Biochemist: The target is a non-canonical purine NTP pyrophosphatase from Chloroflexota.

Target sequence: MKILIGSNNSSKQSEISSIFNESALEPITPQNLSINYDPPEVSGTHKEIAEQKALQWSKITEYLVISTDGGLIIPSLGKNWDSTYTKRKAGDHVSDQDRAEHLLQTLKASKGVDRAASWVESVAIAQSNTLLMSEEVEGPQGEISEILPVEAISPFWVNHIWYFPEKEKTYHHMSKAEKTELFDHWITITRLVSDFFKYSYLEP

Starting binder: MGFVRYPKDARSLEEARRIAEELREEYESKGYIFEVRIGKLRDSSDGSARRWVLFLRVRRPNGEEVLRR

Co-folded model of the target and the binder:
């Protein structure tokens, strides 16, 4: 049985494909089906965005569709933190280094639980414009580092300043084994999706 | 692989840990190898409502998987 990854982004496709590494379902990309579809941009919560992406893709195919949306949540910053927050504060020409510096400056006086930061990832499955599954998974809780990284900041710049005291390092420096020990949110998503197809999904 | 979702989601981490410990005692007293993983789900966009899901794996000493759902 095949499931379409509802995304044109290759990095997202790779992440979502990993959900099915030990599954009987075969993840397929839009390119695999020669689908040339550029769905409208959507806004909202991560859960709403994942649901709408899955629904949009499910209208143009008869395959099951899976989509996700995620981001780093910093509760002390409330509604003023999202991926666009750094753009509004620092402008469109801001480097990842500048984004990291700005965030650390914003939290300069914050201590303890006010520096808490957790990843969230929403997953949705849809077919024929019908939502079949939607869950939002919270990853492990770390904290925003008080210290700028000494290494060059790569893509996913928040990983360089997302610090885990129990490991004494940022997420960027953690090994695969250490990430697995923290019960990575992709592992939880994989198990939820597996459980859904095994016990909740009724094949038409 | 081998993990099965426990059918009752917990409403707090303390409850999830209590359920896990009760299940561990039950299975380990019978000589099984017990593993549990706890996943955290959000039921509201602001994170004020959460659920904790338990994924269990139970094996005999010879490695045979015990749980089916």
């Amino acid at each position: 049985m095949k499931i379409l990854i509802g995304s044109n982004n290759s990095s997202k496709q790779s992440e979502i494909s990993s959900i099915f590494n030990e599954s009987a379902l075969e993840p397929i990309t839009p390119q695999n089906l020669s689908i040339n579809y550029d769905p409208p941009e959507v806004s909202g919560t991560h859960k709403e965005i994942a649901e709408q992406k899955a629904l949009q893709w499910s209208k143009i195919t008869e395959y099951l569709v899976i989509s996700t949306d995620g981001g780093l949540i910093i509760p002390s910053l409330g509604k003023n933190w999202d991926s666009t927050y750094t753009k509004r504060k620092a402008g469109d020409h801001v480097s990842d280094q500048d984004r990291a510096e700005h965030l650390l400056q914003t939290l300069k006086a914050s201590k303890g639980v006010d520096r808490a930061a957790s990843w969230v990832e929403s997953v949705a499955i849809a077919q024929s414009n019908t939502l079949l599954m939607s869950e939002e998974v919270e990853g492990p809780q770390g904290e925003i580092s008080e210290i700028l990284p000494v290494e060059a900041i790569s893509p996913f710049w928040v990983n360089h300043i997302w610090y885990f005291p129990e490991k004494e390092k940022t997420y960027h420096h953690m090994s695969k084994a250490e990430k697995t020990e923290l019960f990575d949110h992709w592992i939880t998503i994989t198990r939820l999706v597996s459980d859904f197809f095994k016990y909740s999904y009724l094949e038409p | 692989m081998g993990f099965v979702r426990y059918p009752k989601d917990a409403r707090s981490l303390e409850e999830a840990r209590r359920i896990a410990e009760e299940l561990r005692e039950e299975y380990e007293s019978k000589g099984y190898i017990f593993e549990v993983r706890i996943g955290k789900l959000r039921d509201s966009s602001d994170g004020s409502a959460r659920r904790w899901v338990l994924f269990l794996r139970v094996r005999r000493p010879n490695g045979e998987e015990v749980l089916r759902r």

All the structures and binding effects here come from computation, not measurement.

Does R37F/I38Y improve binding, or is it a liability?

Structural biologist: It's predicted to improve binding. Both positions are on the binder's first strand. Arg37 lay against the target's Phe183 and Arg191, putting like charges close together. Phe37 removes that repulsion and rests on a helical patch of the target: Thr180, Ile187, Thr188 and Arg191. Tyr38 sits against the target's Phe183, which Ile38 only grazed. This mutant alone can't apportion the credit, but it becomes the parent.

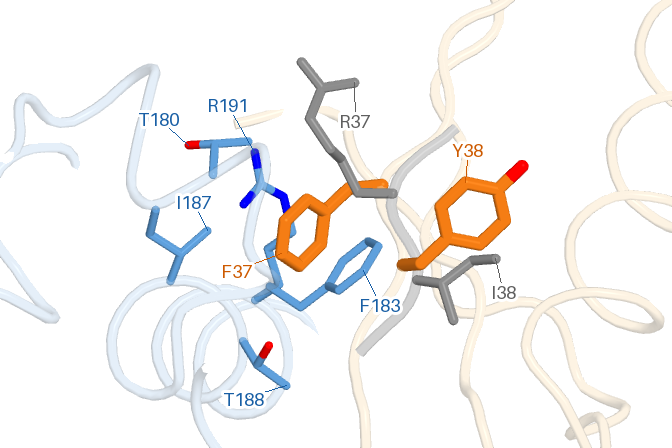
R37F/I38Y beside the target's Thr180, Phe183, Ile187, Thr188 and Arg191, with old side chains gray, new ones orange and target residues blue. In every panel, a dashed line is a polar contact in that particular model; only those that persist from model to model count as bonds in the text.

Biochemist: Say we engineer F55M into that parent. Gain, loss, or no real change in binding?

Structural biologist: No real change is predicted. On the binder's second strand, methionine covers the target's Arg191 and Leu192 just as phenylalanine did. A flexible hydrophobic side chain apparently serves as well as a ring. The parent keeps Phe55.

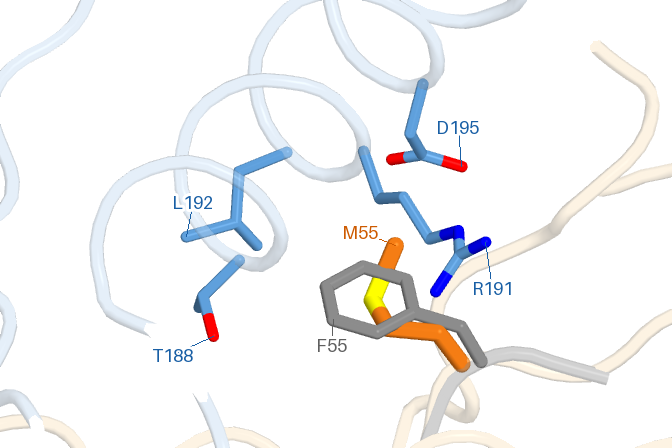
F55M with the target's Thr188, Arg191, Leu192 and Asp195.

Biochemist: If you try F37D, what do you anticipate?

Structural biologist: Essentially no change in predicted binding. Asp37 gives up the ring's packing but forms a salt bridge with the target's Arg191. Since such different residues both work, I suspect what matters is avoiding a positive charge beside that arginine. Phe37 stays.

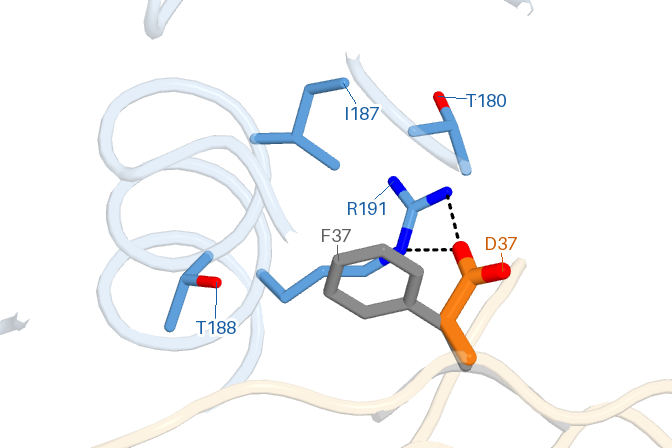
F37D with the target's Thr180, Ile187, Thr188 and Arg191.

Biochemist: Does K40V hurt binding?

Structural biologist: No, modelled binding is essentially unchanged. The binder's Lys40, on the first strand, has both a salt bridge and a backbone-to-backbone hydrogen bond with the target's Glu138. Valine loses the salt bridge, but keeps the hydrogen bond and packing and also reaches the target's Phe183. The backbone pairing may matter more than the charge. The parent retains lysine.

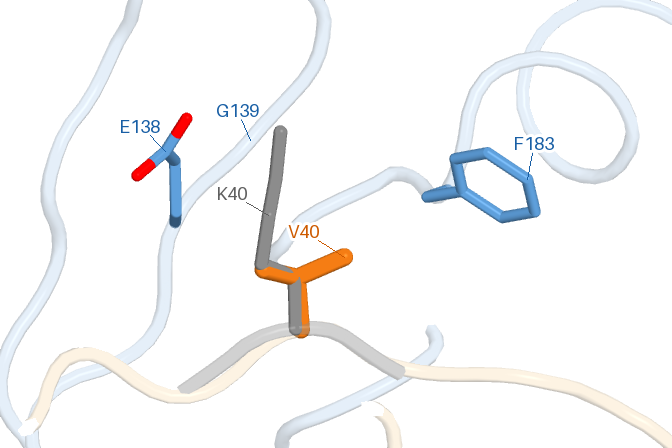
K40V with the target's Glu138, Gly139 and Phe183.

Biochemist: Judge the L13Y mutant: does binding drop?

Structural biologist: No, it's expected to hold steady. From the binder's helix, either residue leans on Phe183 in a target loop, while the binder's Arg5 loses a backbone hydrogen bond to the target's Asp195. The larger ring finds no new partner, and Leu13 stays.

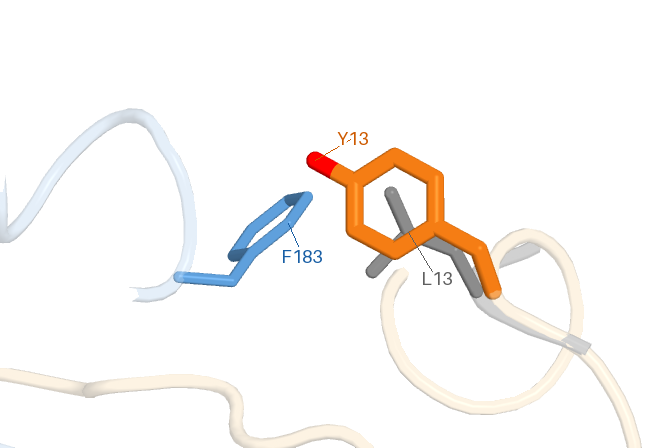
L13Y with the target's Phe183.

Biochemist: Rate R69Q as positive, negative, or null for affinity.

Structural biologist: Null, according to the prediction. Arg69, the binder's C-terminal residue, pairs with the target's Asp195 and lies against its Tyr199. Glutamine trades both for contact with the target's Lys198. That salt bridge looks dispensable, perhaps because a chain end is mobile and exposed to water. The parent is unchanged.

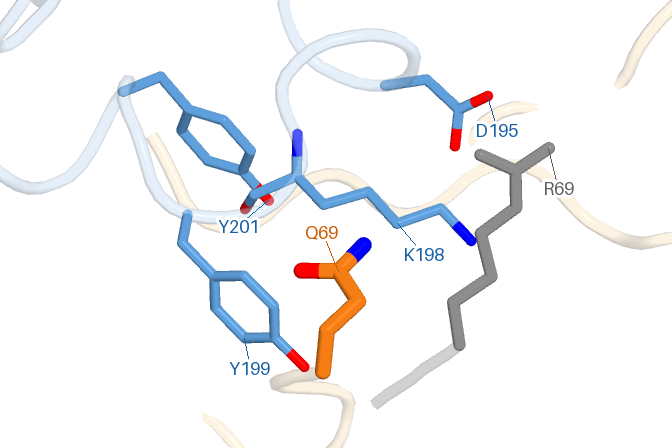
R69Q, with the old binder laid onto the new pose, near the target's Asp195, Lys198 and Tyr199.

Biochemist: Is R42Y/R69L an improvement or a liability?

Structural biologist: A large predicted liability, so it's dropped. The binder's Arg42, on the first strand, lies across the target's Val120, Glu136 and Glu138, forms salt bridges with both glutamates, and pairs its backbone with Glu136. Tyrosine can't supply that charge. The mutant has no reliable docked structure to inspect. Since position 69 tolerated glutamine, I suspect R42Y, though Leu69 could contribute.

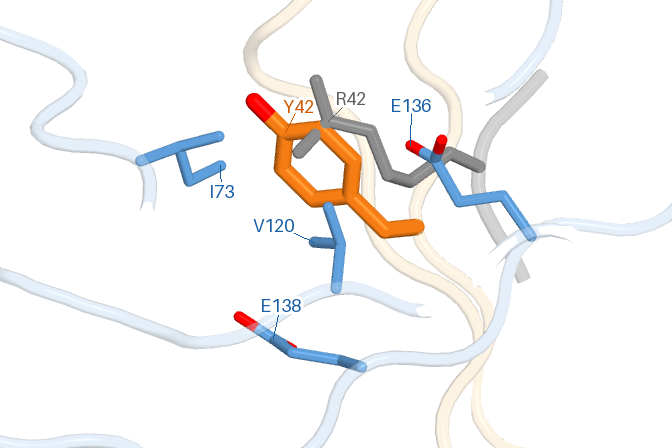
R42Y with the target's Ile73, Val120, Glu136 and Glu138.

Biochemist: Suppose we put in R17L. Gain, loss, or no real change?

Structural biologist: No real change in computed binding. Arg17, on the binder's helix, only brushes the target's Phe183, and leucine makes no lasting contact. There seems little to lose at this fringe, and the substitution isn't kept.

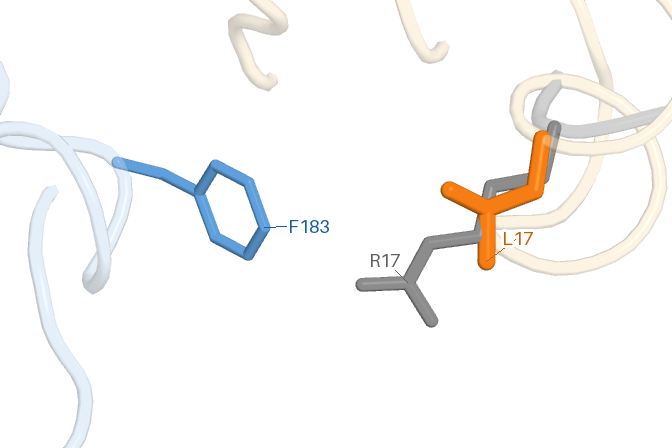
R17L with the target's Phe183.

Biochemist: What would you anticipate from V4I/R50A?

Structural biologist: Essentially the same predicted binding. In the binder's N-terminal loop, Ile4 touches the target's Tyr199 as valine did. On the second strand, Ala50 gives up arginine's packing and salt bridge with the target's Glu138. That glutamate also has the binder's Lys40 and Arg42 as partners in the parent, so Arg50 may be redundant. Neither substitution is adopted.

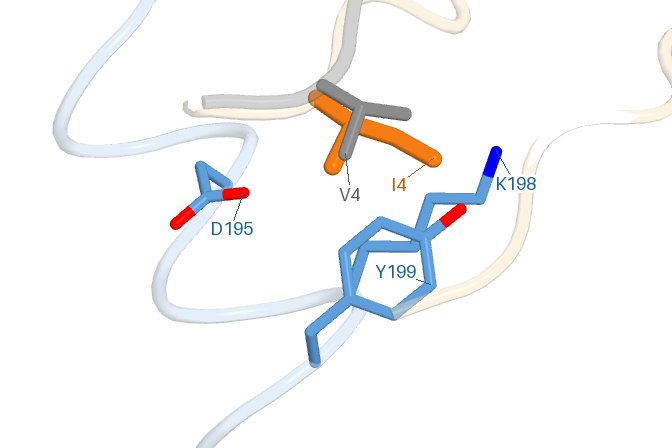
V4I with the target's Asp195, Lys198 and Tyr199.

Biochemist: Does R42E/F55L hurt binding?

Structural biologist: Yes, predicted binding suffers badly, and the binder can't be placed with confidence. Glu42 would put a negative charge by the target's Glu136 and Glu138, where arginine was attracted. Leu55 might also cover the target's Arg191 and Leu192 less well. Because methionine was tolerated at 55, charge reversal is my likelier explanation, but it isn't isolated. The parent stands.

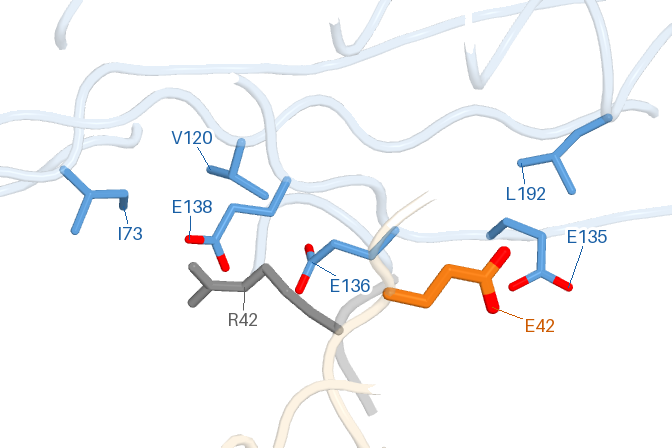
R42E, laid onto the parent's pose, with target residues including Val120, Glu135, Glu136 and Glu138.

Biochemist: Judge G39D: does binding drop?

Structural biologist: Yes, it drops steeply in the prediction. The binder's Gly39, on the first strand, just skims the target's Thr188. Aspartate gains a hydrogen bond to that threonine and a salt bridge with the target's Arg191, which sounds favorable. But the binder's Phe37 loses the target's Thr180, and its Tyr38 loses Phe183. I infer that there's little room here, so the added side chain displaces its neighbors and is costly to strip of water. Glycine stays.

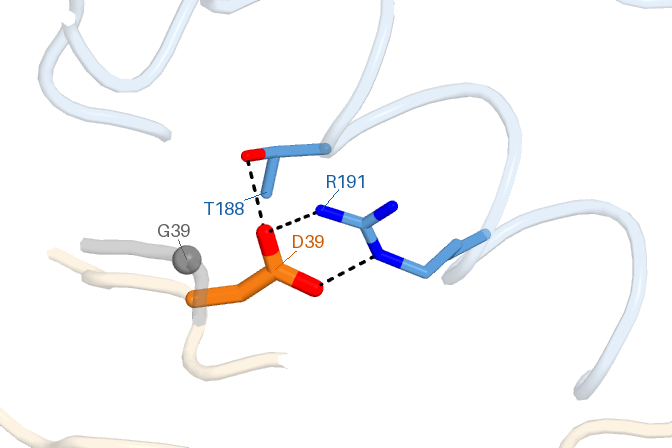
G39D with the target's Thr188 and Arg191.

Biochemist: Is F3M positive, negative, or null for affinity?

Structural biologist: Most likely null, as modelled. In this parent, Phe3 in the N-terminal loop hardly reaches the target's Arg191. Methionine settles against it, but the binder's Val4 loses the target's Tyr199, and its Arg69 loses the salt bridge to Asp195. Those shifts may cancel. Phe3 remains.

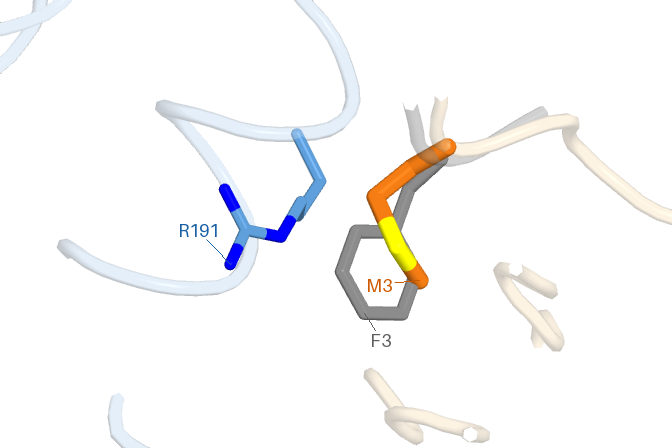
F3M with the target's Arg191.

Biochemist: Does R50G improve binding, or is it a liability?

Structural biologist: Neither; it's predicted to be neutral. Glycine abandons the contact with the target's Glu138, as alanine did. With no accompanying substitution, this is cleaner evidence that the binder can spare that salt bridge. The parent keeps Arg50.

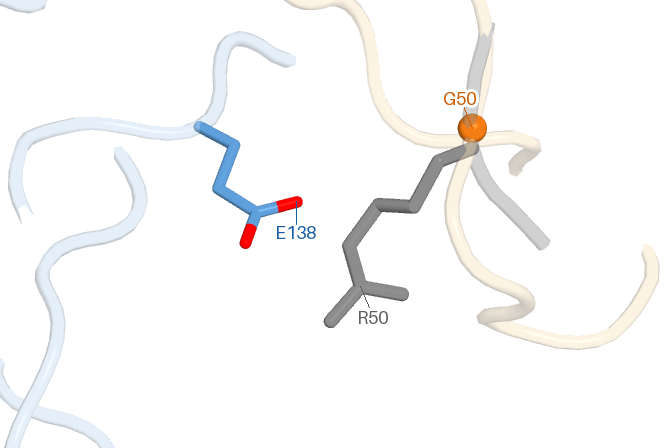
R50G with the target's Glu138.

Biochemist: Say we engineer in M1L/F55E. Gain, loss, or no real change?

Structural biologist: A heavy predicted loss, with no dependable binding pose. The binder's N-terminal Met1 only flanks the target's Glu22, Ser194 and Lys198, and leucine is a conservative replacement. Glu55, however, would push a charge against the target's hydrophobic Leu192, near its Asp195. That is the more plausible cause, though the substitutions aren't separated. Both are discarded.

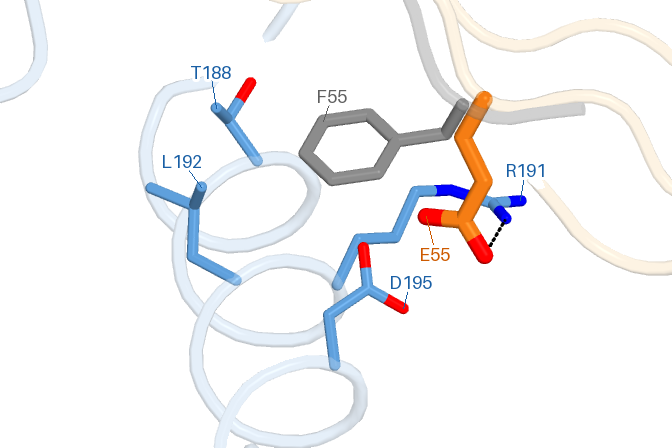
F55E with the target's Thr188, Arg191, Leu192 and Asp195.

Biochemist: If you try L41V/R50E, what outcome do you expect?

Structural biologist: Essentially no change in the prediction. Leu41, on the binder's first strand, nestles against the target's Val137, while the shorter valine makes only glancing contacts there and nearby. Glu50 has no persistent target contact, so it may escape repulsion by staying clear of the target's Glu138. The parent carries on unchanged.

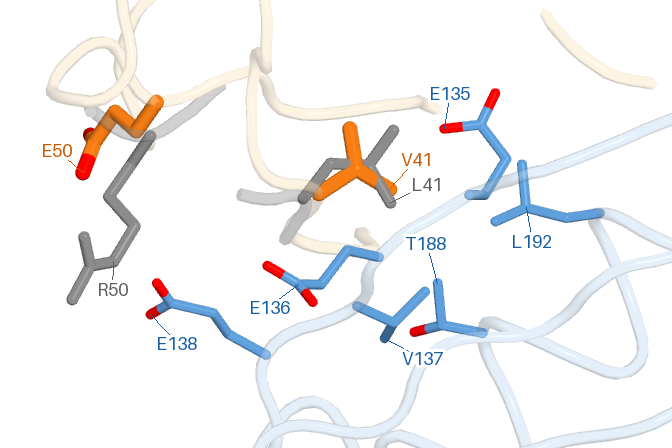
L41V/R50E with the target's Glu135 through Glu138, Thr188 and Leu192.

Biochemist: Does Y38I hurt binding?

Structural biologist: No, it's predicted to help, and this mutant becomes the parent. The restored Ile38 still contacts the target's Phe183, and the binder's Phe37 now meets that ring too, leaving the target's Arg191. The binder's Val4 loses the target's Tyr199, and its Arg5 loses the backbone hydrogen bond to Asp195. Perhaps the smaller, strand-favoring isoleucine lets Phe37 seat better, though the contacts don't settle it.

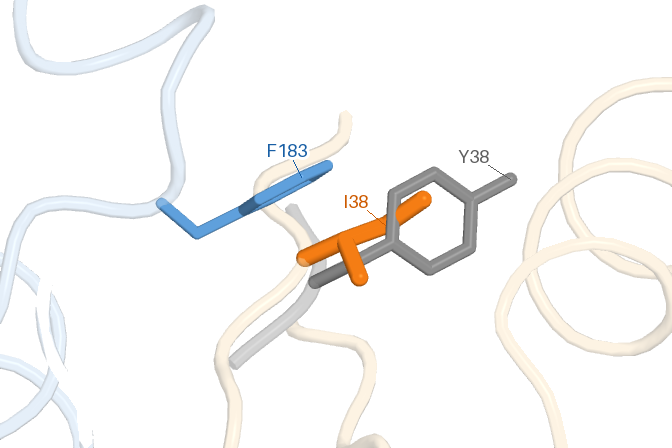
Y38I with the target's Phe183.

Biochemist: Judge F3L on that parent: does binding drop?

Structural biologist: Yes, modelled binding drops. Here the binder's Phe3 rests on the target's Arg191 and makes a backbone hydrogen bond to its Lys198. Leucine keeps the packing but loses the bond. The binder's Phe37 also shifts from the target's Phe183 back to Arg191, and Lys40 regains its salt bridge with the target's Glu138. Leucine's branched shape may seat the loop differently. Methionine was tolerated in the earlier parent, so I can't say a ring is required. Phe3 stays.

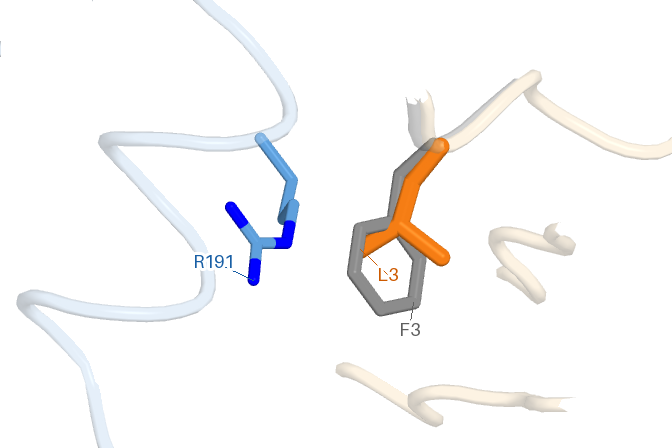
F3L with the target's Arg191.

Biochemist: Which design is best overall?

Structural biologist: The parent produced by Y38I: MGFVRYPKDARSLEEARRIAEELREEYESKGYIFEVFIGKLRDSSDGSARRWVLFLRVRRPNGEEVLRR

Its interface is confidently modelled, and its predicted binding is far better than the starting binder's. With position 38 restored, the only difference is R37F, so that substitution earns the credit.

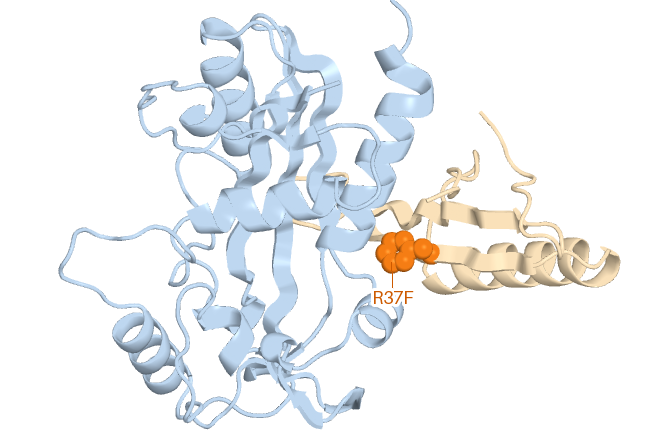
The final complex, with the target pale blue, the binder pale orange and the side chain that differs from the start as orange spheres.

Biochemist: So what does this target want from a binder?

Structural biologist: The predictions favor a binder that pairs with the target's acidic strand while covering the neighboring helical surface and Phe183.

Along that strand, keep the backbone hydrogen bonds from binder positions 40 and 42 to the target's Glu138 and Glu136. Keep Arg42 as well, since both mutants replacing it fare very badly, although each carries another substitution. The positive charges at 40 and 50, like that at 69 by the target's helix, look individually expendable.

Against the helical surface and Phe183, the predictions favor phenylalanine at binder position 37, with aspartate comparable where tried, isoleucine over tyrosine at 38, and glycine at 39. Position 55 suits a sizable hydrophobic residue, phenylalanine or methionine, over the target's Leu192, and position 3 does better with phenylalanine than leucine.

Avoid arginine at 37, aspartate at 39 and, probably, acidic residues at 42 or 55. An added salt bridge doesn't guarantee better predicted binding, especially when the packing around it is lost.